# A nanobody against an ABM domain: reading the interface

A phenylalanine near the end of the target's chain sits where all three binding loops of a nanobody converge. The target is an ABM domain-containing protein from Pseudomonadaceae, and the site spans a strand edge, neighboring helices and a short loop. All structures and changes in binding described here come from computation, not experiment.

Target sequence: MQYAEEIHTAIRFAFDPERRQALLEGLAPRLAACLASHQGLLESSLEVGTDGDWLVQRSRWRSPQAAHQALGDGSCGAQLLGEAIWRYGARSVWFE

Starting nanobody: EVQLVESGGGLVQAGGSLRLSCVASGIDYGLYFMAWYRQPPGNERDWVATIISSITQYADSVKGRFTVSRDNAKNTLYLQMNSLEPEDTATYYCWDFIYKIWGQGTLVTVSS

In silico complex, binder last:
Amino acid sequence: MQYAEEIHTAIRFAFDPERRQALLEGLAPRLAACLASHQGLLESSLEVGTDGDWLVQRSRWRSPQAAHQALGDGSCGAQLLGEAIWRYGARSVWFE
Amino acid sequence: EVQLVESGGGLVQAGGSLRLSCVASGIDYGLYFMAWYRQPPGNERDWVATIISSITQYADSVKGRFTVSRDNAKNTLYLQMNSLEPEDTATYYCWDFIYKIWGQGTLVTVSS
């Protein structure tokens, strides 16, 4: 059996200072729970800017297909990426 | 094996419009994490637009003139370019953030 090609995603959220608490306390826990509900997630972590208004959700996935299942259309991940902007007020969402 | 193939480039007069296509093969579940980049002659590749799930984002230089979209039934990403300027002359590339692959590019030349 051939091994799956593991991949990494890094999703950066940039925001104004007044949105920091909403993103850290609202968005981040919901996103972590969403990603953790997927079998293909092998590892994840959150890096939070100490001198900037950003955070990065880093994930290691069993395969590209696993990442697409968690973050693609119809997934809780896709919904939360959209909510980062319209509900939580992030200025941008970027895949590093 | 995943491939991206751009098309739709060509010669267009300033003020004109052009729609680029990027057809993906080997991706069966949609084009949700894609971007357009461009490389002007003699310059580095610059970011143009991103489509991440439901989010579209644009470089300031193209905002209001360019629109990214996708048609997952055709496994195709589009870049609609309106009000083209000579500074938009470049080879345009699509990029997939998950597979981390480029297409081979399609040349757009905007004449004044």

Numbering runs sequentially along each chain rather than following an antibody scheme. The phenylalanine is the target's Phe95, on a strand with Val93 and Trp94; His68 lies on a helix and Asp73 in the loop. Mutated residues always belong to the binder, and the residues they touch to the target. Each variant is built on the reference, the best design so far, and compared with it.

## The strand edge and the Asp73 loop

We begin with leucine in place of Gly30 in CDR1 and tyrosine in place of Gln57 in CDR2. Gly30 grazes His68, while Gln57 lies against Ser92 and hydrogen-bonds to the Val93 backbone. This variant is predicted to be a far weaker binder. No reliable pose emerges; crowding at position 30 or loss of the hydrogen bond could be responsible.

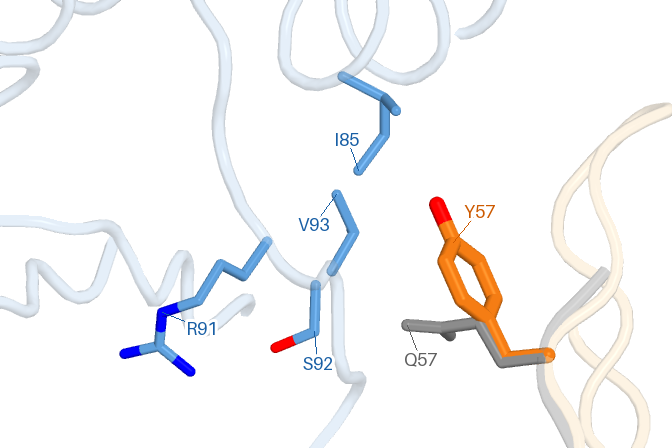
Tyrosine in place of Gln57, laid onto the reference pose near Ile85, Arg91, Ser92 and Val93, with the old side chain gray, the new one orange and target residues blue. Only one of the repeated predictions is pictured each time, with dashes for its possible hydrogen bonds; a bond that most other predictions lack is treated as absent in the text.

Next come leucine in place of Tyr32 in CDR1 and arginine in place of Tyr99 in CDR3. Tyr32 rests on Gly72 and Asp73, hydrogen-bonding to the latter, and Tyr99 rests on Pro64. The model suggests that affinity ends up lower. Leu32 touches His68, Gly72 and Asp73, but Arg99 finds no stable contact. The binder's Arg70 gains a salt bridge to Asp73, apparently too little compensation.

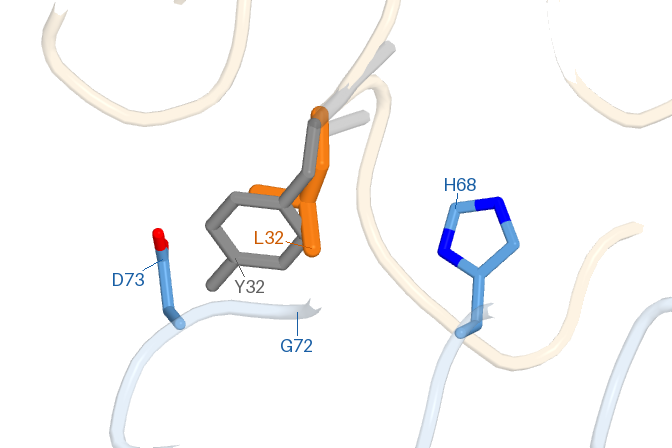
Leucine in place of Tyr32, beside the target's His68, Gly72 and Asp73.

Aspartate in place of Ile52 in CDR2, which covers Val93, Trp94 and Phe95, is paired with methionine in place of Tyr99, the Pro64 contact. The predicted effect is much weaker binding. The complex cannot be placed with confidence. Burying a charge against hydrophobic residues is a plausible cause, though Met99 may contribute.

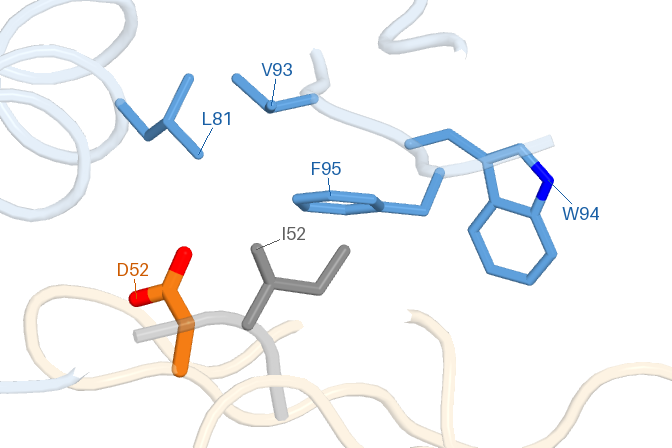
Aspartate in place of Ile52, near the target's Leu81, Val93, Trp94 and Phe95.

Ser53 in CDR2 sits against Ala78. With glycine in place of Ser53, the target is expected to find the nanobody a looser partner. Gly53 makes no lasting contact, and the binder's Tyr32 loses its hydrogen bond to Asp73. The serine may help hold the neighboring loops in position.

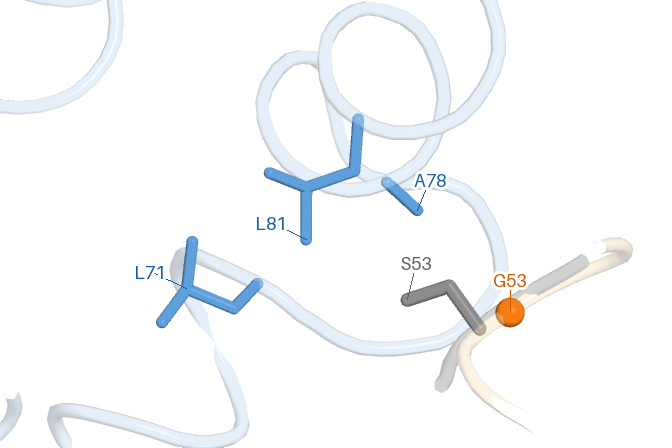
Glycine in place of Ser53, near the target's Leu71, Ala78 and Leu81.

## The hydrophobic center and its flanks

Two CDR1 rings change together, with leucine in place of Tyr29 and serine in place of Phe33. Tyr29 contacts Gln65 and His68; Phe33 contacts Leu71, Gly72, Leu81 and Phe95. The predicted effect on binding is detrimental. The pose shifts, Leu29 keeps Gln65 and makes a backbone hydrogen bond with His68, and Ser33 reaches only Phe95. Lost packing probably outweighs new bonds from the binder's Ser53 and Arg70 to Asp73.

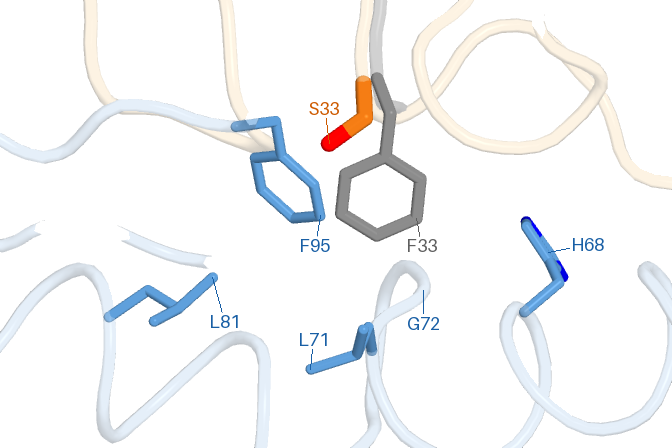
Serine in place of Phe33, among the target's His68, Leu71, Gly72, Leu81 and Phe95.

Now consider threonine in place of Asp28, a CDR1 residue with no steady contact, and alanine in place of Ile52, over Val93 to Phe95. The result is modelled as a much weaker binder, with no dependable pose. Alanine is probably too short to cover the strand, although an indirect effect of Thr28 remains possible.

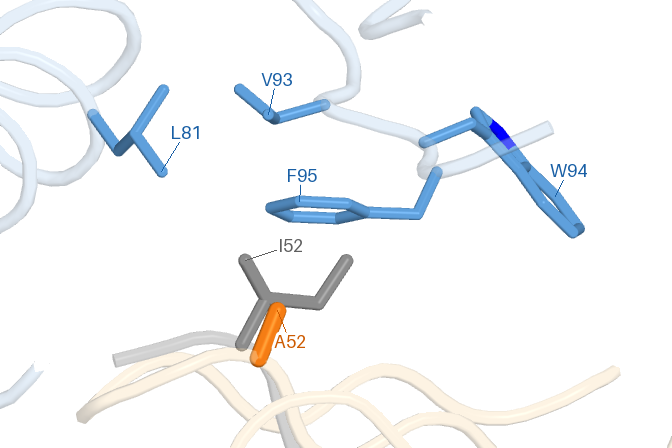
Alanine in place of Ile52, near the target's Leu81, Val93, Trp94 and Phe95.

Another variant has tryptophan in place of Ile55 in CDR2 and serine in place of Ile98 in CDR3. Ile55 meets Gly82, Ile85 and Val93, while Ile98 meets Pro64, Ala67 and His68. The model puts affinity far lower than before and settles on no convincing pose. Tryptophan may overfill one patch, or serine leave the other bare.

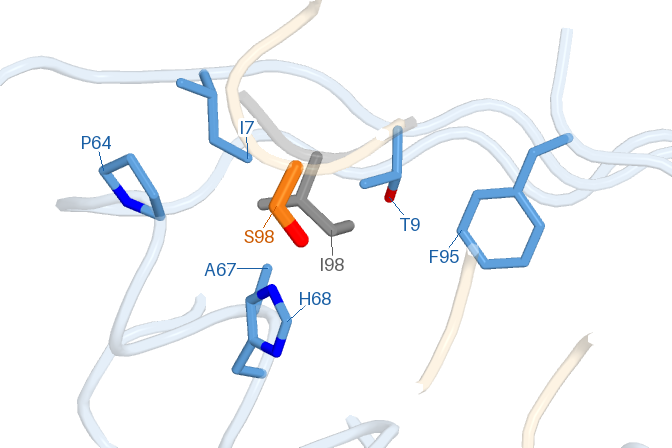
Serine in place of Ile98, laid onto the reference pose near the target's Pro64, Ala67, His68 and Phe95.

## CDR1 and the surface from His68 to Phe95

Glycine in place of Tyr32 removes the ring lying on Gly72 and its hydrogen bond to Asp73. Binding is expected to get stronger, and this variant becomes the reference. Gly32 has no steady contact, but two of the binder's framework residues engage Asp73, Arg70 by a salt bridge and Asn72 by a hydrogen bond. Removing the side chain may give them better access. The salt bridge alone seems insufficient, since variants predicted to be weaker also form it.

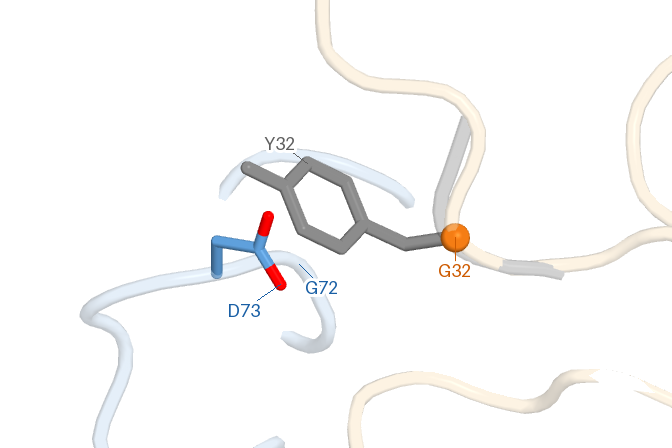
Glycine in place of Tyr32, beside the target's Gly72 and Asp73.

Take tyrosine in place of both Gly30, which brushes His68, and Phe33, now against His68, Leu71, Gly72 and Phe95. The target is predicted to find this a far looser partner. Tyr30 packs against His68 and Tyr33 hydrogen-bonds to the Leu71 backbone, yet the binder's Tyr29 loses Gln65 and His68, and its Ile52 loses Trp94. The added bulk seems to displace existing contacts.

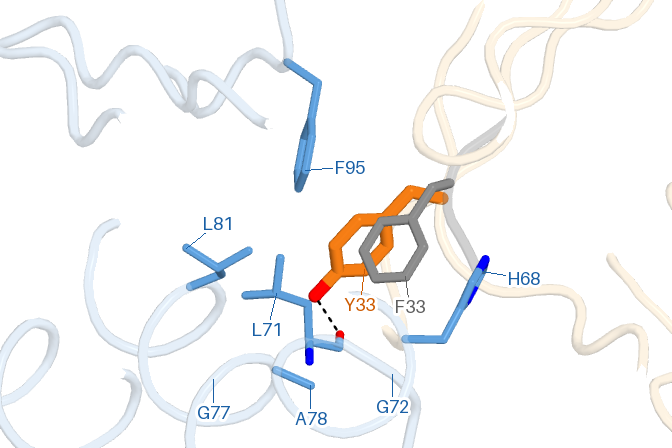
Tyrosine in place of Phe33, among the target's His68, Leu71, Gly72, Leu81 and Phe95.

Leucine in place of Phe33 comes with leucine in place of Ile52; the old side chains both touch Phe95, along with the His68 helix and the strand respectively. The computed effect is favorable, and both mutations enter the reference. Leu33 retains Leu71, Gly72 and Phe95, Leu52 retains Val93 and Phe95, and the binder's Ser53 trades Ala78 for a hydrogen bond to Asp73. The leucines may fit together better, though neither can be credited separately.

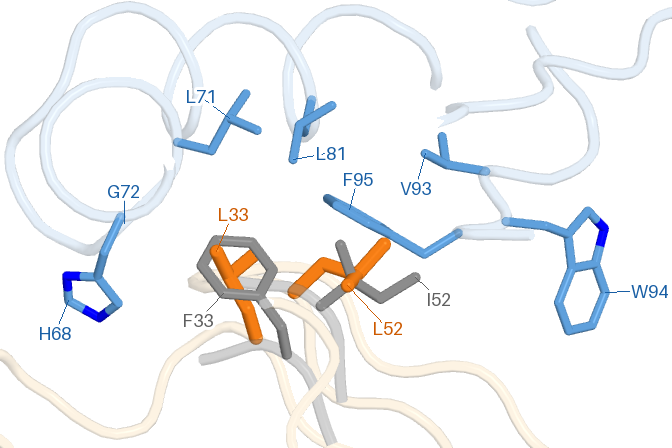
Leucine in place of Phe33 and Ile52, near the target's His68, Leu71, Leu81, Val93, Trp94 and Phe95.

Asparagine in place of Gly30, which skims His68 and Asp73, accompanies phenylalanine in place of Leu33, on Leu71, Gly72 and Phe95. This is expected to be a far weaker binder. Phe33 keeps the same partners and Asn30 still skims His68, so contacts explain little. The loop may need glycine's backbone freedom, but this is not tested alone.

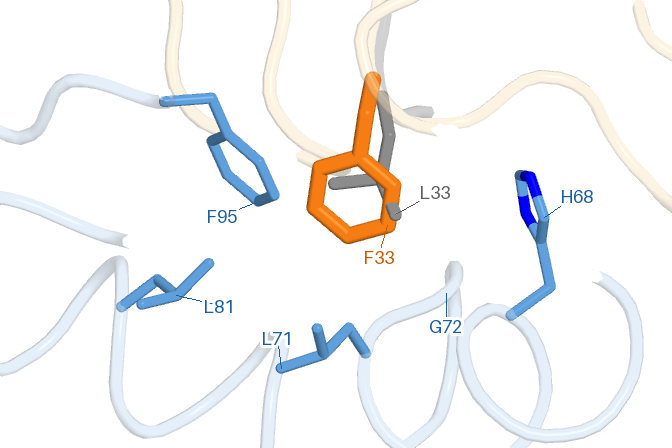
Phenylalanine in place of Leu33, among the target's His68, Leu71, Gly72, Leu81 and Phe95.

## Side chains facing His68 and Phe95

Here we have phenylalanine in place of Tyr29, on His68, and isoleucine in place of Phe97, the CDR3 contact with Phe95. The model suggests higher affinity, and the pair is carried forward. Each new residue keeps its predecessor's partner, so the contacts do not account for the gain. Both are smaller and nonpolar, and may simply sit more comfortably.

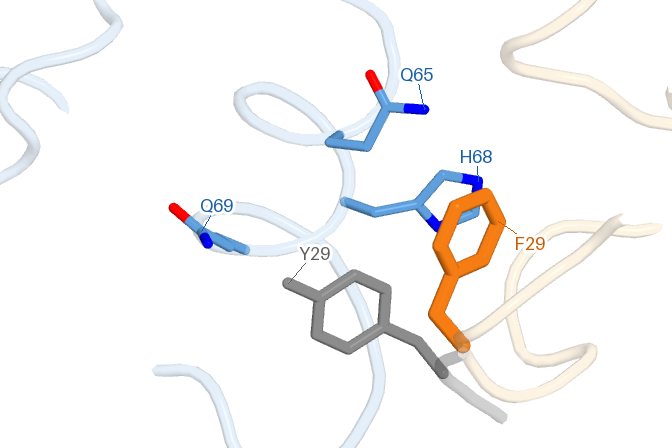
Phenylalanine in place of Tyr29, near the target's Gln65, His68 and Gln69.

Leucine in place of Phe29, on His68, is combined with glycine in place of Thr50, a CDR2 residue just reaching Trp94. The computed effect is weaker binding. Leu29 still meets His68, while Gly50 has no regular contact. A flat ring may suit histidine better, or glycine may loosen the binder's own strand.

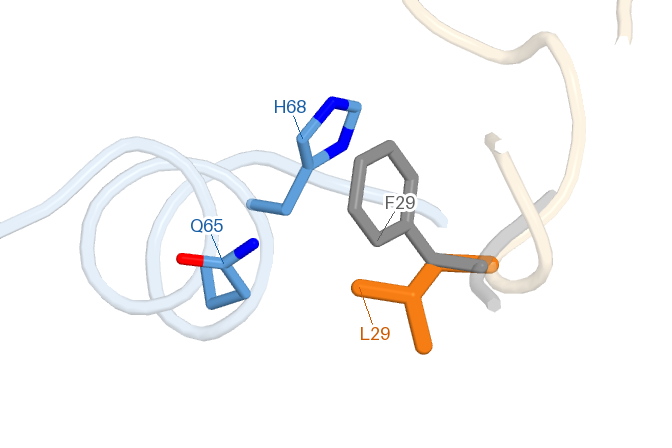
Leucine in place of Phe29, beside the target's Gln65 and His68.

Leu52 covers Val93 and Phe95. Phenylalanine in place of Leu52 should, by prediction, give the target a looser partner. The ring also reaches Leu81, and the binder's Thr50 gains Phe95, but its Ser53 exchanges Asp73 for a hydrogen bond to the Ala78 backbone. The extra bulk may push CDR2 out of its preferred position despite the added contacts.

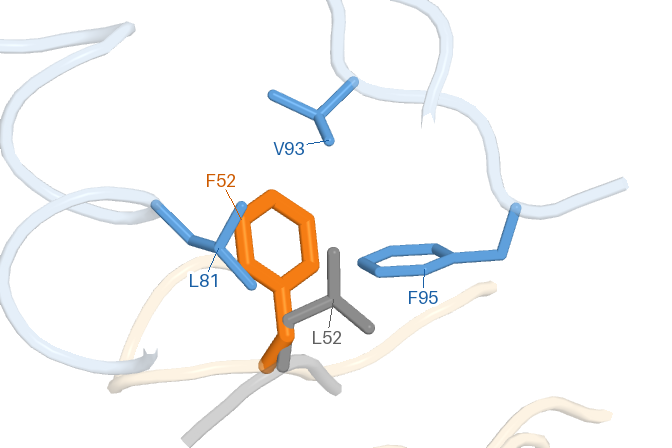
Phenylalanine in place of Leu52, near the target's Leu81, Val93 and Phe95.

## Around the rim

Glycine in place of Gln57 removes the side chain bonded to the Val93 backbone, and valine in place of Ile98 shortens the one on Pro64, Ala67 and His68. The modelled effect is strongly detrimental. Val98 keeps all three partners, whereas Gly57 holds none. That points toward the lost hydrogen bond, without clearing the valine.

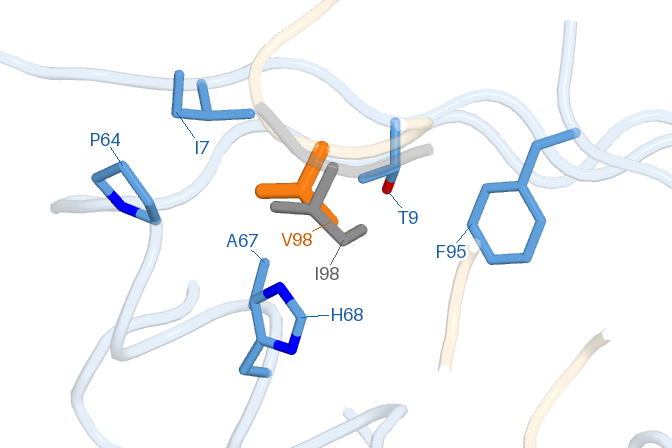
Valine in place of Ile98, near the target's Pro64, Ala67, His68 and Phe95.

Tryptophan in place of Phe29 and tyrosine in place of Ile97 alter the contacts with His68 and Phe95 respectively. The variant is predicted to be a weaker binder. Trp29 adds Gln65 and a hydrogen bond to His68, and Tyr97 stays on Phe95. The contacts give no clear reason, though one or both rings may be too large.

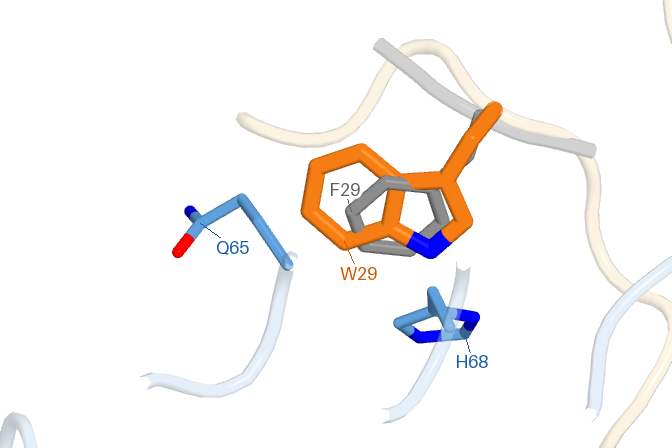
Tryptophan in place of Phe29, beside the target's Gln65 and His68.

Lysine in place of Gly32 puts a positive charge where the binder only brushes Asp73. The model suggests that affinity falls far lower. Lys32 does form a salt bridge with Asp73, but the binder's Asn72 loses its hydrogen bond there and its Leu33 loses Phe95. A long side chain here probably intrudes on a better arrangement.

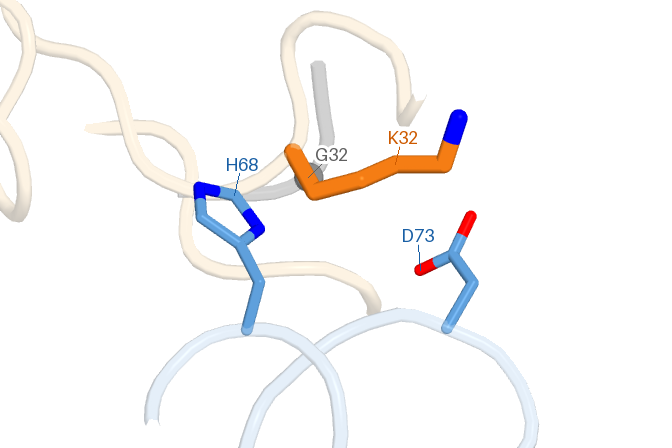
Lysine in place of Gly32, near the target's His68 and Asp73.

## What this target wants

The best design carries Phe29, Gly32, Leu33, Leu52 and Ile97 as its five mutations. It is predicted to bind far better than the start, with a confidently modelled interface.

Final nanobody: EVQLVESGGGLVQAGGSLRLSCVASGIDFGLGLMAWYRQPPGNERDWVATILSSITQYADSVKGRFTVSRDNAKNTLYLQMNSLEPEDTATYYCWDIIYKIWGQGTLVTVSS

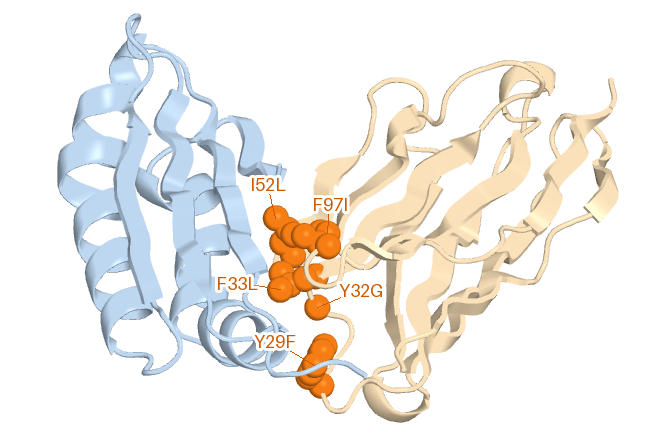
The final complex, with the target pale blue, the binder pale orange and side chains that differ from the start as orange spheres.

The predictions favor medium-sized aliphatic side chains around the target's Phe95, supplied by the binder's Leu33, Leu52 and Ile97. Beside them, the binder's Trp47 covers Trp94, and its Ser54 and Ile55 meet Trp86. Along the helix, the favored design sets Phe29 against His68, Ile98 across Pro64, Ala67 and His68, and Tyr99 on Pro64 with a hydrogen bond to Gln65. Several of these preferences rest on paired mutations.

Polar contacts complete the interface. The binder's Gln57 bonds to the Val93 backbone, while its Ser53, Arg70 and Asn72 surround Asp73, with glycine at position 32 apparently leaving room.

The predictions argue against lysine at binder position 32, glycine at 53 and phenylalanine at 52. More tentatively, they discourage replacing Gly30 or Gln57 and putting very small or charged residues in the hydrophobic center. An extra contact is worth little here if it displaces the ones already in place.